User: How does this starting minibinder sit on epoxide hydrolase EphG from Mycobacteriales?

Target: MTELTQTSTDNIRTVEGFLSALQDADYEAANAALDDHLVYQNVGLPTIRGRSRAMRLFRQMDGRMGFEVKIHRAAADGAAVLTERTDALILGPLRIQFWVCGVFEVHDGRITLWRDYFDFYDMTKALLRGVAGAVIPALKARM

Starting design: SPEMMKLLKELLTIFLETASDKDRSDTLNFLIMFKGANPELYEFAKRMKKKYGVPPSFFDEDDN

The predicted pose of the binder on its target:
């Protein structure tokens, strides 16, 4: 019981540390948290396989698209870490903020799976809200 | 919905007209990523990249 609780807590901390590293553009720390054979999935988009390929994507975003994350809830079930988050993608004056549920798997302190579920219709609304807020101030604060 | 997409394209057009070259490039290169998820938005982004002379990025994969 205590051992399982501590492993689950460590896995949650690994995931939180990884997401924080991406938010801070600390790619050395982000890379260190990932397994060589990482599977990175955004459901509905092509799967990215391999730590090197995923990190190349993240590094290409540096200076172009900011990433912010707020974790509302996290729970572990063995190697799996489930997260409920609000993520934001920042493109200059555009802020694209949306709900995400994600599943991570952690093995030996390294992330082997990162799968995000988000709704494309909701993402389109988030984009609309972001653009509206950038060009029409009266549309800010829409719920 | 067709109304939401029309509004989104209209607002994007306004945003892009006054955006810096960097903001145009970053925004349009982001929208290219919607190819499989929102083909209408993807085609809009391609047309705008041509209009503003935005060079291909890694997400502009002709391979797809």
């Amino acid at each position: 019981m205590t051992e399982l609780t501590q492993t689950s807590t460590d896995n949650i901390r690994t995931v939180e540390g990884f997401l924080s590293a991406l938010q801070d553009a600390d790619y050395e720390a982000a890379n260190a948290a990932l397994d060589d054979h990482l599977v990175y999935q955004n459901v509905g988009l092509p799967t990215i396989r391999g730590r090197s390929r995923a990190m190349r994507l993240f590094r290409q975003m540096d200076g172009r698209m900011g990433f912010e994350v707020k974790i509302h809830r996290a729970a572990a079930d063995g190697a799996a870490v489930l997260t409920e988050r609000t993520d934001a993608l920042i493109l200059g004056p555009l802020r694209i903020q949306f709900w995400v549920c994600g599943v991570f798997e952690v093995h030996d302190g390294r992330i082997t799976l990162w799968r995000d579920y988000f709704d494309f219709y909701d993402m389109t609304k988030a984009l609309l809200r972001g653009v509206a807020g950038a060009v029409i101030p009266a549309l800010k604060a829409r719920m | 919905s067709p109304e939401m997409m029309k509004l989104l394209k209209e607002l994007l057009t306004i945003f892009l007209e006054t955006a810096s070259d960097k903001d145009r490039s970053d925004t349009l290169n982001f929208l290219i990523m919607f190819k499989g998820a929102n083909p209408e938005l993807y085609e809009f982004a391609k047309r705008m990249k041509k209009k503003y002379g935005v060079p291909p990025s890694f997400f502009d994969e002709d391979d797809n």

Model: All structures and binding effects described here are computed predictions rather than measurements. The binder's first helix lays Met4, Leu7, Leu8, Leu11 and Leu12 along the target's helical stretch from Tyr121 to Ala132. From the second helix, Phe30 nestles among target Met65, Leu89, Leu91 and Ile96, while Asp26 meets target Arg64. Binder loop residues Phe58 and Phe59 cover target Leu57, Gln60 and Met61.

User: What does p.Leu11Phe/p.Lys22Asn/p.Phe30Met do to the binder?

Model: Predicted binding is reduced. Phe11 additionally reaches target Leu128, but Asn22 loses lysine's hydrogen bond to the target's Gly63 backbone, and Met30 gives up target Met65 and Leu89. Flexible methionine may fill that hydrophobic patch less well than a ring, though no substitution is isolated here.

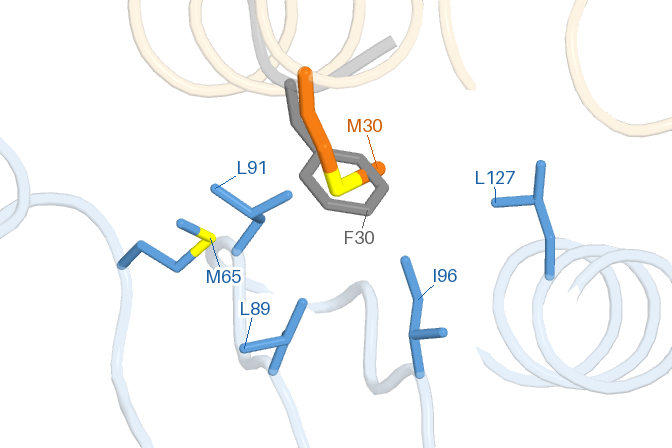
Binder p.Phe30Met near target Met65, Leu89, Leu91 and Ile96, with the old side chain gray, the new one orange and target residues blue. Throughout, dashed lines are the polar contacts of just the one model drawn; the text counts only contacts that most of the models share.

User: And p.Asp26Glu?

Model: Computed binding goes down sharply. Aspartate lies against target Arg64, whereas the glutamate candidate cannot be placed reliably. The charge is the same, so the extra length may be responsible.

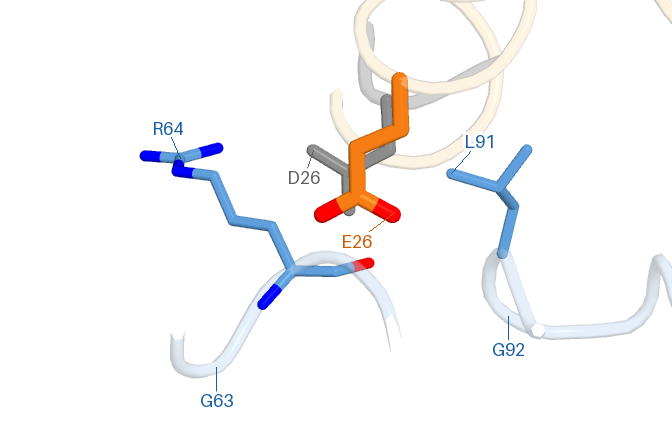
Binder p.Asp26Glu near target Gly63, Arg64 and Leu91.

User: What about p.Leu8Phe/p.Ala37Gly?

Model: It is predicted to bind far worse. Leu8 normally touches target Leu127 and Leu128, and Ala37 target Phe120, but no dependable arrangement emerges now. The ring might crowd the interface, or glycine might loosen the second helix.

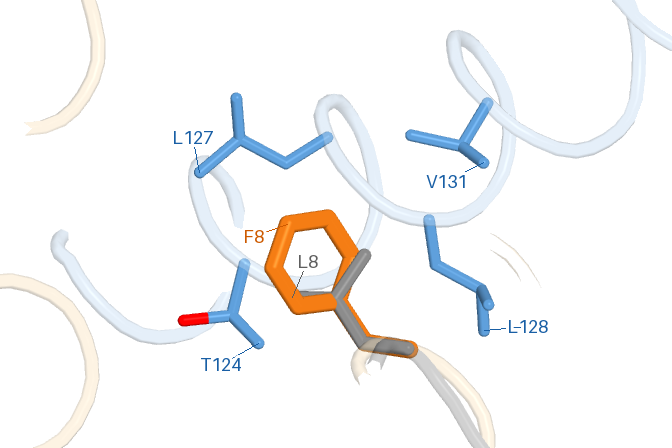
Binder p.Leu8Phe near target Leu127 and Leu128.

User: How does p.Leu8Ile/p.Asp26Gln fare?

Model: Predicted binding is greatly reduced, and the binder's placement is uncertain. Isoleucine branches closer to the backbone, changing the shape facing target Leu127 and Leu128, while glutamine removes a negative charge beside target Arg64. Either could matter.

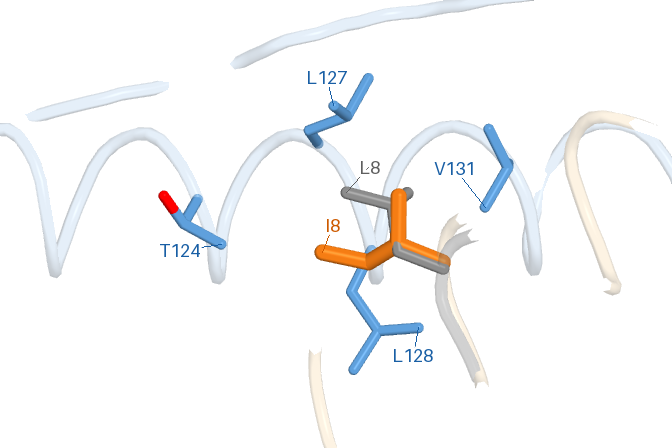
Binder p.Leu8Ile near target Leu127 and Leu128.

User: And p.Met5Phe/p.Phe30Tyr?

Model: Computed binding goes down. Met5 grazes target Thr124, whereas Phe5 finds no lasting partner. Tyr30 keeps phenylalanine's neighbours, and binder Phe34 gains target Leu45, so contacts explain little. Burying a hydroxyl among hydrophobic side chains may be costly.

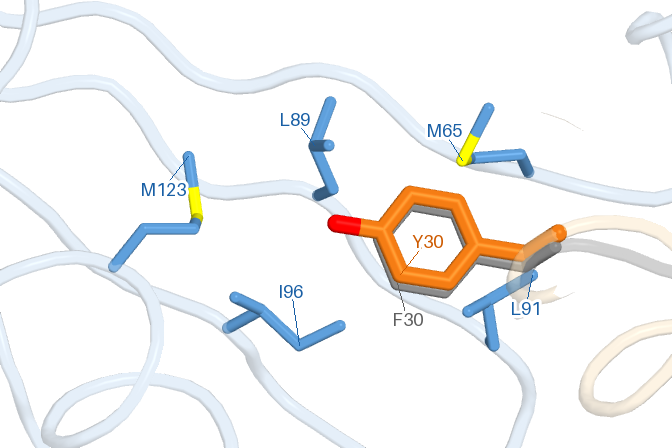
Binder p.Phe30Tyr near target Met65, Leu89, Leu91 and Ile96.

User: What happens with p.Asn29Asp?

Model: Predicted binding is improved, making this the best design so far. Asn29, on the second helix, has no stable partner, but the similarly sized aspartate forms a salt bridge with target Arg64. That arginine also gains a salt bridge to binder Asp26 and a backbone hydrogen bond from binder Ser25. Complementary charge is the likely benefit.

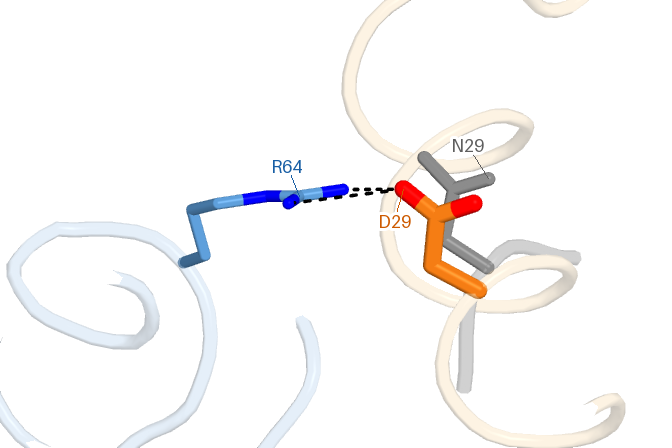
Binder p.Asn29Asp near target Arg64.

User: From there, what about p.Leu11Ile/p.Asp29Gln?

Model: This candidate is predicted to bind much worse, with no trustworthy bound structure. Neutral glutamine cannot keep the salt bridge to target Arg64, and isoleucine may fit poorly where leucine meets target Val131 and Ala132.

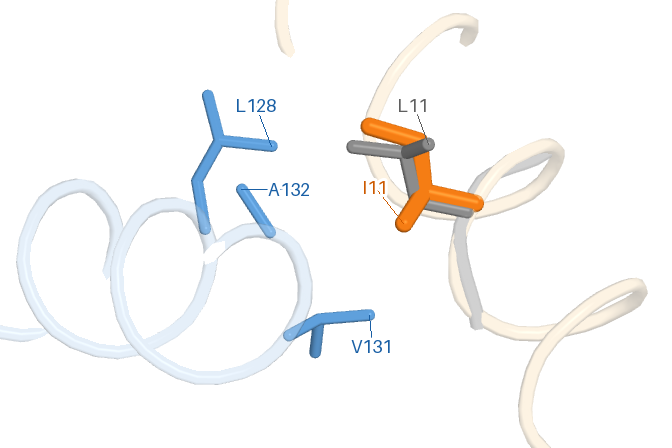
Binder p.Leu11Ile near target Val131 and Ala132.

User: And p.Glu10Lys?

Model: Predicted binding is essentially unchanged. Neither side chain at this first-helix position engages the target steadily, which may explain why reversing the charge is tolerated. Binder Phe34 picks up target Phe120, but Glu10 stays.

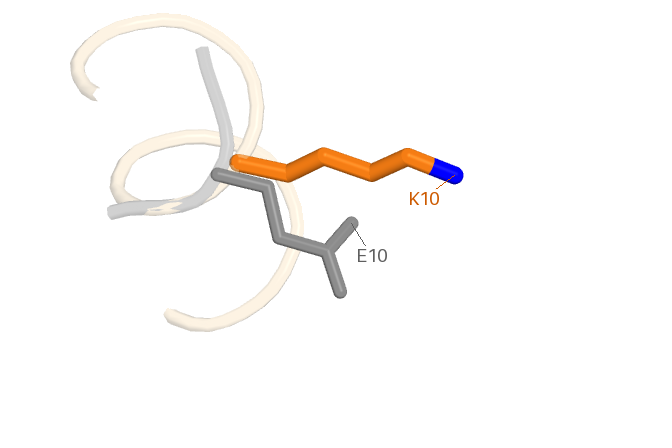
Binder p.Glu10Lys, with no target residue close enough to draw.

User: What does p.Met4Leu/p.Leu11Ala/p.Ile32Val do?

Model: Computed binding goes up, and all three substitutions carry forward. Leu4 keeps target Tyr121, Thr124 and Lys125 but drops Leu128. Ala11 keeps target Val131 but drops Ala132, and binder position 32 remains off the interface. Elsewhere, binder Asp23 gains target Pro93, Phe34 gains target Phe120, and Ile14 loses target Val135. Smaller side chains might let the helices settle differently, but no single substitution can be credited.

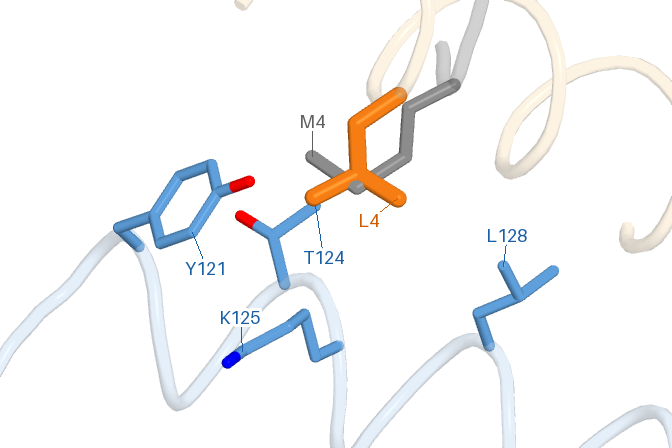
Binder p.Met4Leu near target Tyr121, Thr124, Lys125 and Leu128.

User: How about p.Leu8Phe/p.Asp23Ala/p.Phe58Trp?

Model: Predicted binding is strongly reduced. The replaced residues meet target Leu127 and Leu128, Pro93, and Gln60 respectively, and the new complex is too uncertain to interpret. Every candidate altering Leu8 has fared badly, though always alongside other substitutions.

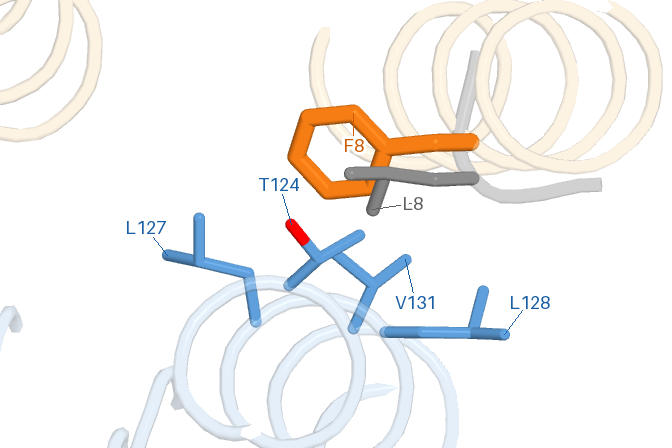
Binder p.Leu8Phe near target Thr124, Leu127 and Leu128.

User: And p.Met5Asn/p.Leu31Phe?

Model: Computed binding stays about level, and neither is kept. Asn5 brushes target Thr124 as methionine does, and Phe31 preserves leucine's contact with target Leu127, suggesting room for either hydrophobic shape. Binder Phe30 and Phe34 also reach Leu127, while Phe34 leaves target Phe120.

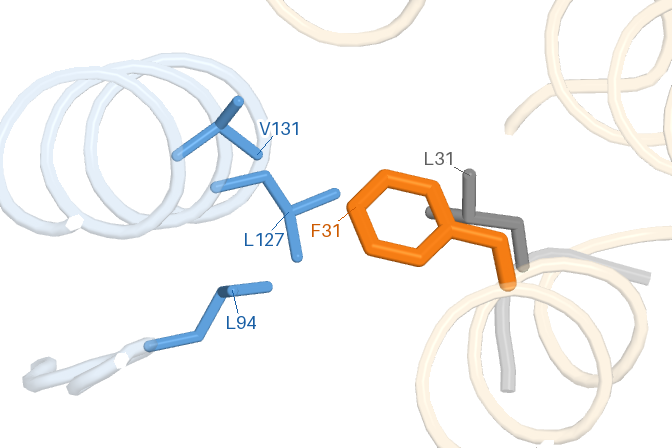
Binder p.Leu31Phe near target Leu94, Leu127 and Val131.

User: What comes of p.Leu4Arg/p.Leu7Glu/p.Phe34Leu?

Model: It is predicted to bind worse. Arg4 trades target Tyr121, Thr124 and Lys125 for Leu128, which binder position 7 now only skims. Leu34 loses target Phe120 and Met123, merely grazing Leu45 and Leu127. Charges probably suit this largely nonpolar face poorly, and the missing ring may contribute.

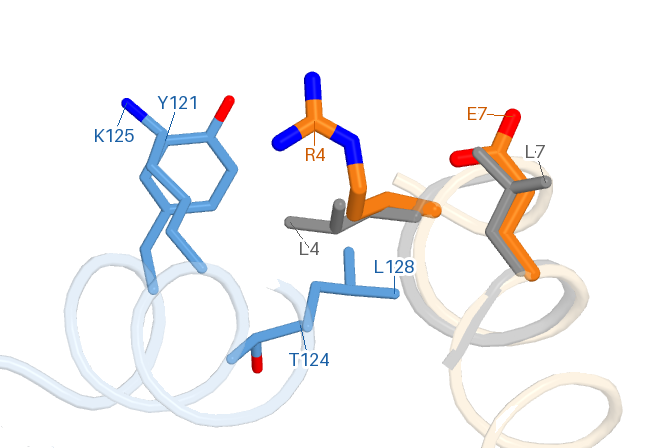
Binder p.Leu4Arg/p.Leu7Glu near target Tyr121, Thr124, Lys125 and Leu128.

User: And p.Asp23Trp/p.Phe34Met?

Model: Computed binding goes down steeply. Trp23 adds target Gly92 to Pro93, but Met34 exchanges target Phe120 and Met123 for Phe118. Binder Leu4, Phe15 and Leu31 also lose target Lys125, Leu94 and Leu127 respectively, suggesting that the fit of both helices is disturbed.

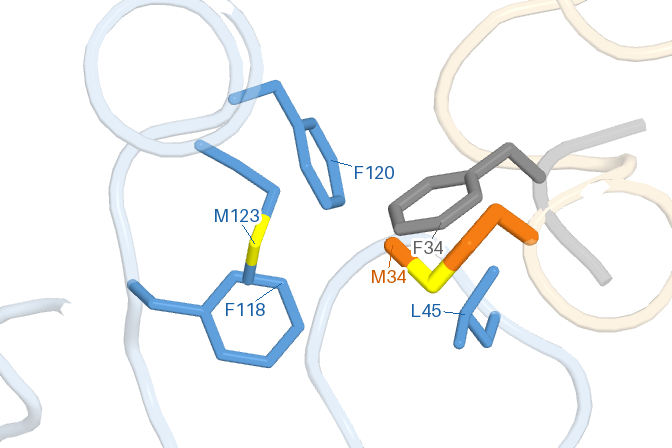
Binder p.Phe34Met near target Phe118, Phe120 and Met123.

User: What about p.Glu43Arg?

Model: Predicted binding is effectively unchanged, so Glu43 remains. This third-helix position makes no consistent target contact with either charge, although binder Leu4 slips away from target Lys125.

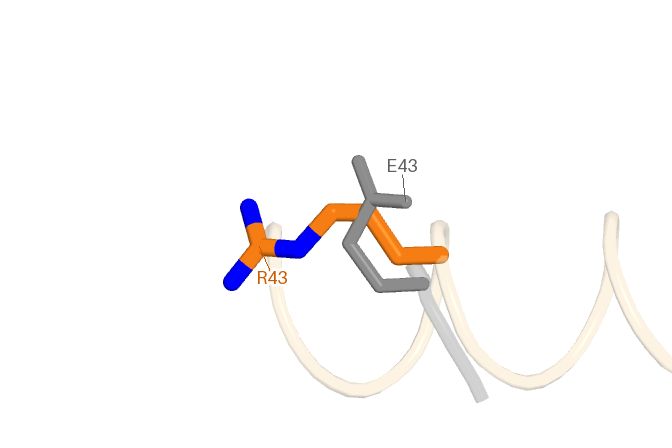
Binder p.Glu43Arg, with no target residue near enough to show.

User: How does p.Phe15Leu/p.Phe30Val/p.Phe58Thr compare?

Model: It is predicted to bind far worse than the best design so far. Leu15 trades target Pro93 and Ala134 for Val131, and Val30 no longer reaches target Leu89 or Ile96. Thr58 hydrogen-bonds to target Gln60, where the ring used to rest. Other contacts shift too, with binder Leu41 gaining target Leu127 and binder Thr27 losing target Leu94. The gains apparently cannot replace so much aromatic surface.

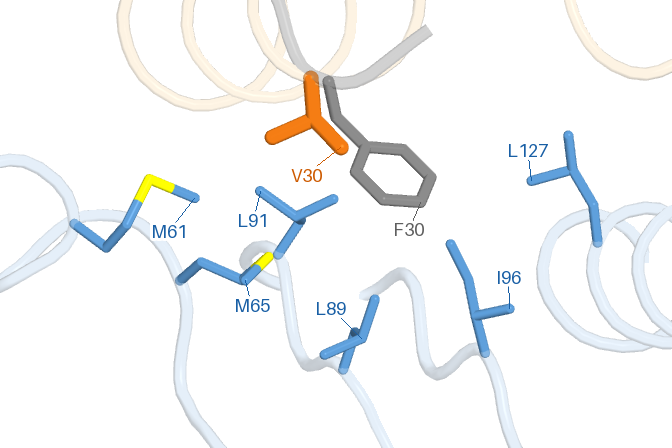
Binder p.Phe30Val near target Met65, Leu89, Leu91 and Ile96.

User: And p.Ala37Met/p.Asn38Ser?

Model: Predicted binding is improved, and both are kept. At the end of the second helix, Ala37 touches only target Phe120, whereas Met37 also reaches target Gly44, Leu45 and Phe118. In the adjoining loop, Ser38 meets Phe120, replacing asparagine's faint contact with target Thr124. Binder Met5 and Leu41 close around Phe120 too. Methionine plausibly fills vacant hydrophobic space, though its effect cannot be separated from serine's.

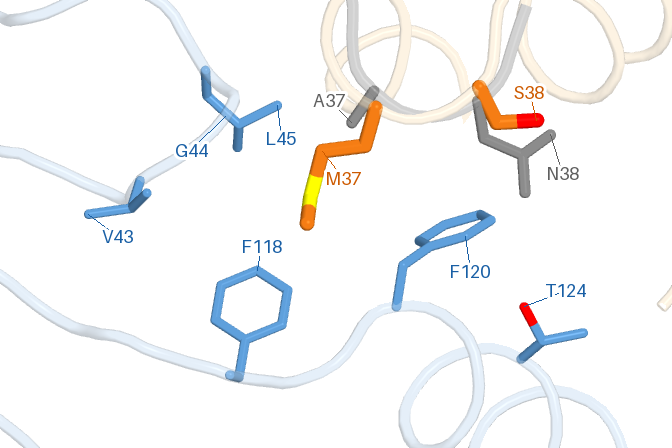
Binder p.Ala37Met/p.Asn38Ser near target Gly44, Leu45, Phe118 and Phe120.

User: Which design comes out best overall?

Model: The one carrying p.Met4Leu/p.Leu11Ala/p.Asn29Asp/p.Ile32Val/p.Ala37Met/p.Asn38Ser. It is predicted to bind far better than the start, with a confidently modelled interface.

Final design: SPELMKLLKEALTIFLETASDKDRSDTLDFLVMFKGMSPELYEFAKRMKKKYGVPPSFFDEDDN

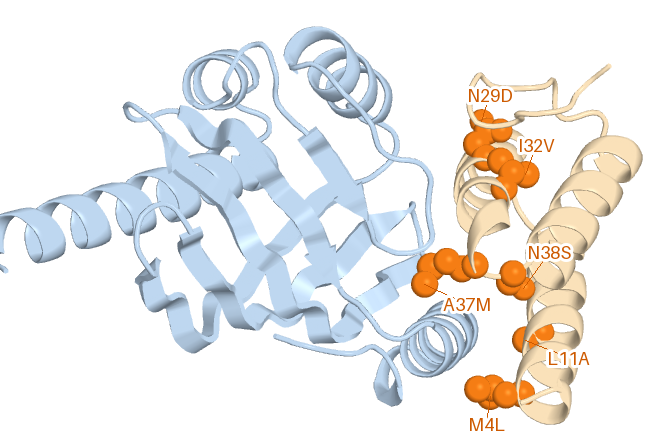
The whole final complex, with the target pale blue, the binder pale orange and side chains that differ from the start as orange spheres.

User: What does this target want from a binder?

Model: The predictions favor a broad hydrophobic face with an acidic edge. On the binder's first helix, that means leucines at 4, 7, 8 and 12 along target Tyr121 to Val131, with small alanine accommodated at 11. They favor phenylalanine at 15 by target Pro93, at 30 in the patch around target Leu89 and Ile96, at 34 against target Phe120 and Met123, and at 58 and 59 over target Leu57 to Met61. Binder Met37 with Ser38 extends the coverage around target Phe118 and Phe120, while aspartates at 26 and 29 pair with target Arg64.

They disfavor lengthening binder Asp26, even with its charge intact. Less certainly, because those substitutions come in combinations, they argue against neutralizing either aspartate, reshaping Leu8, putting charges at 4 and 7, or replacing the phenylalanines at 15, 30, 34 and 58.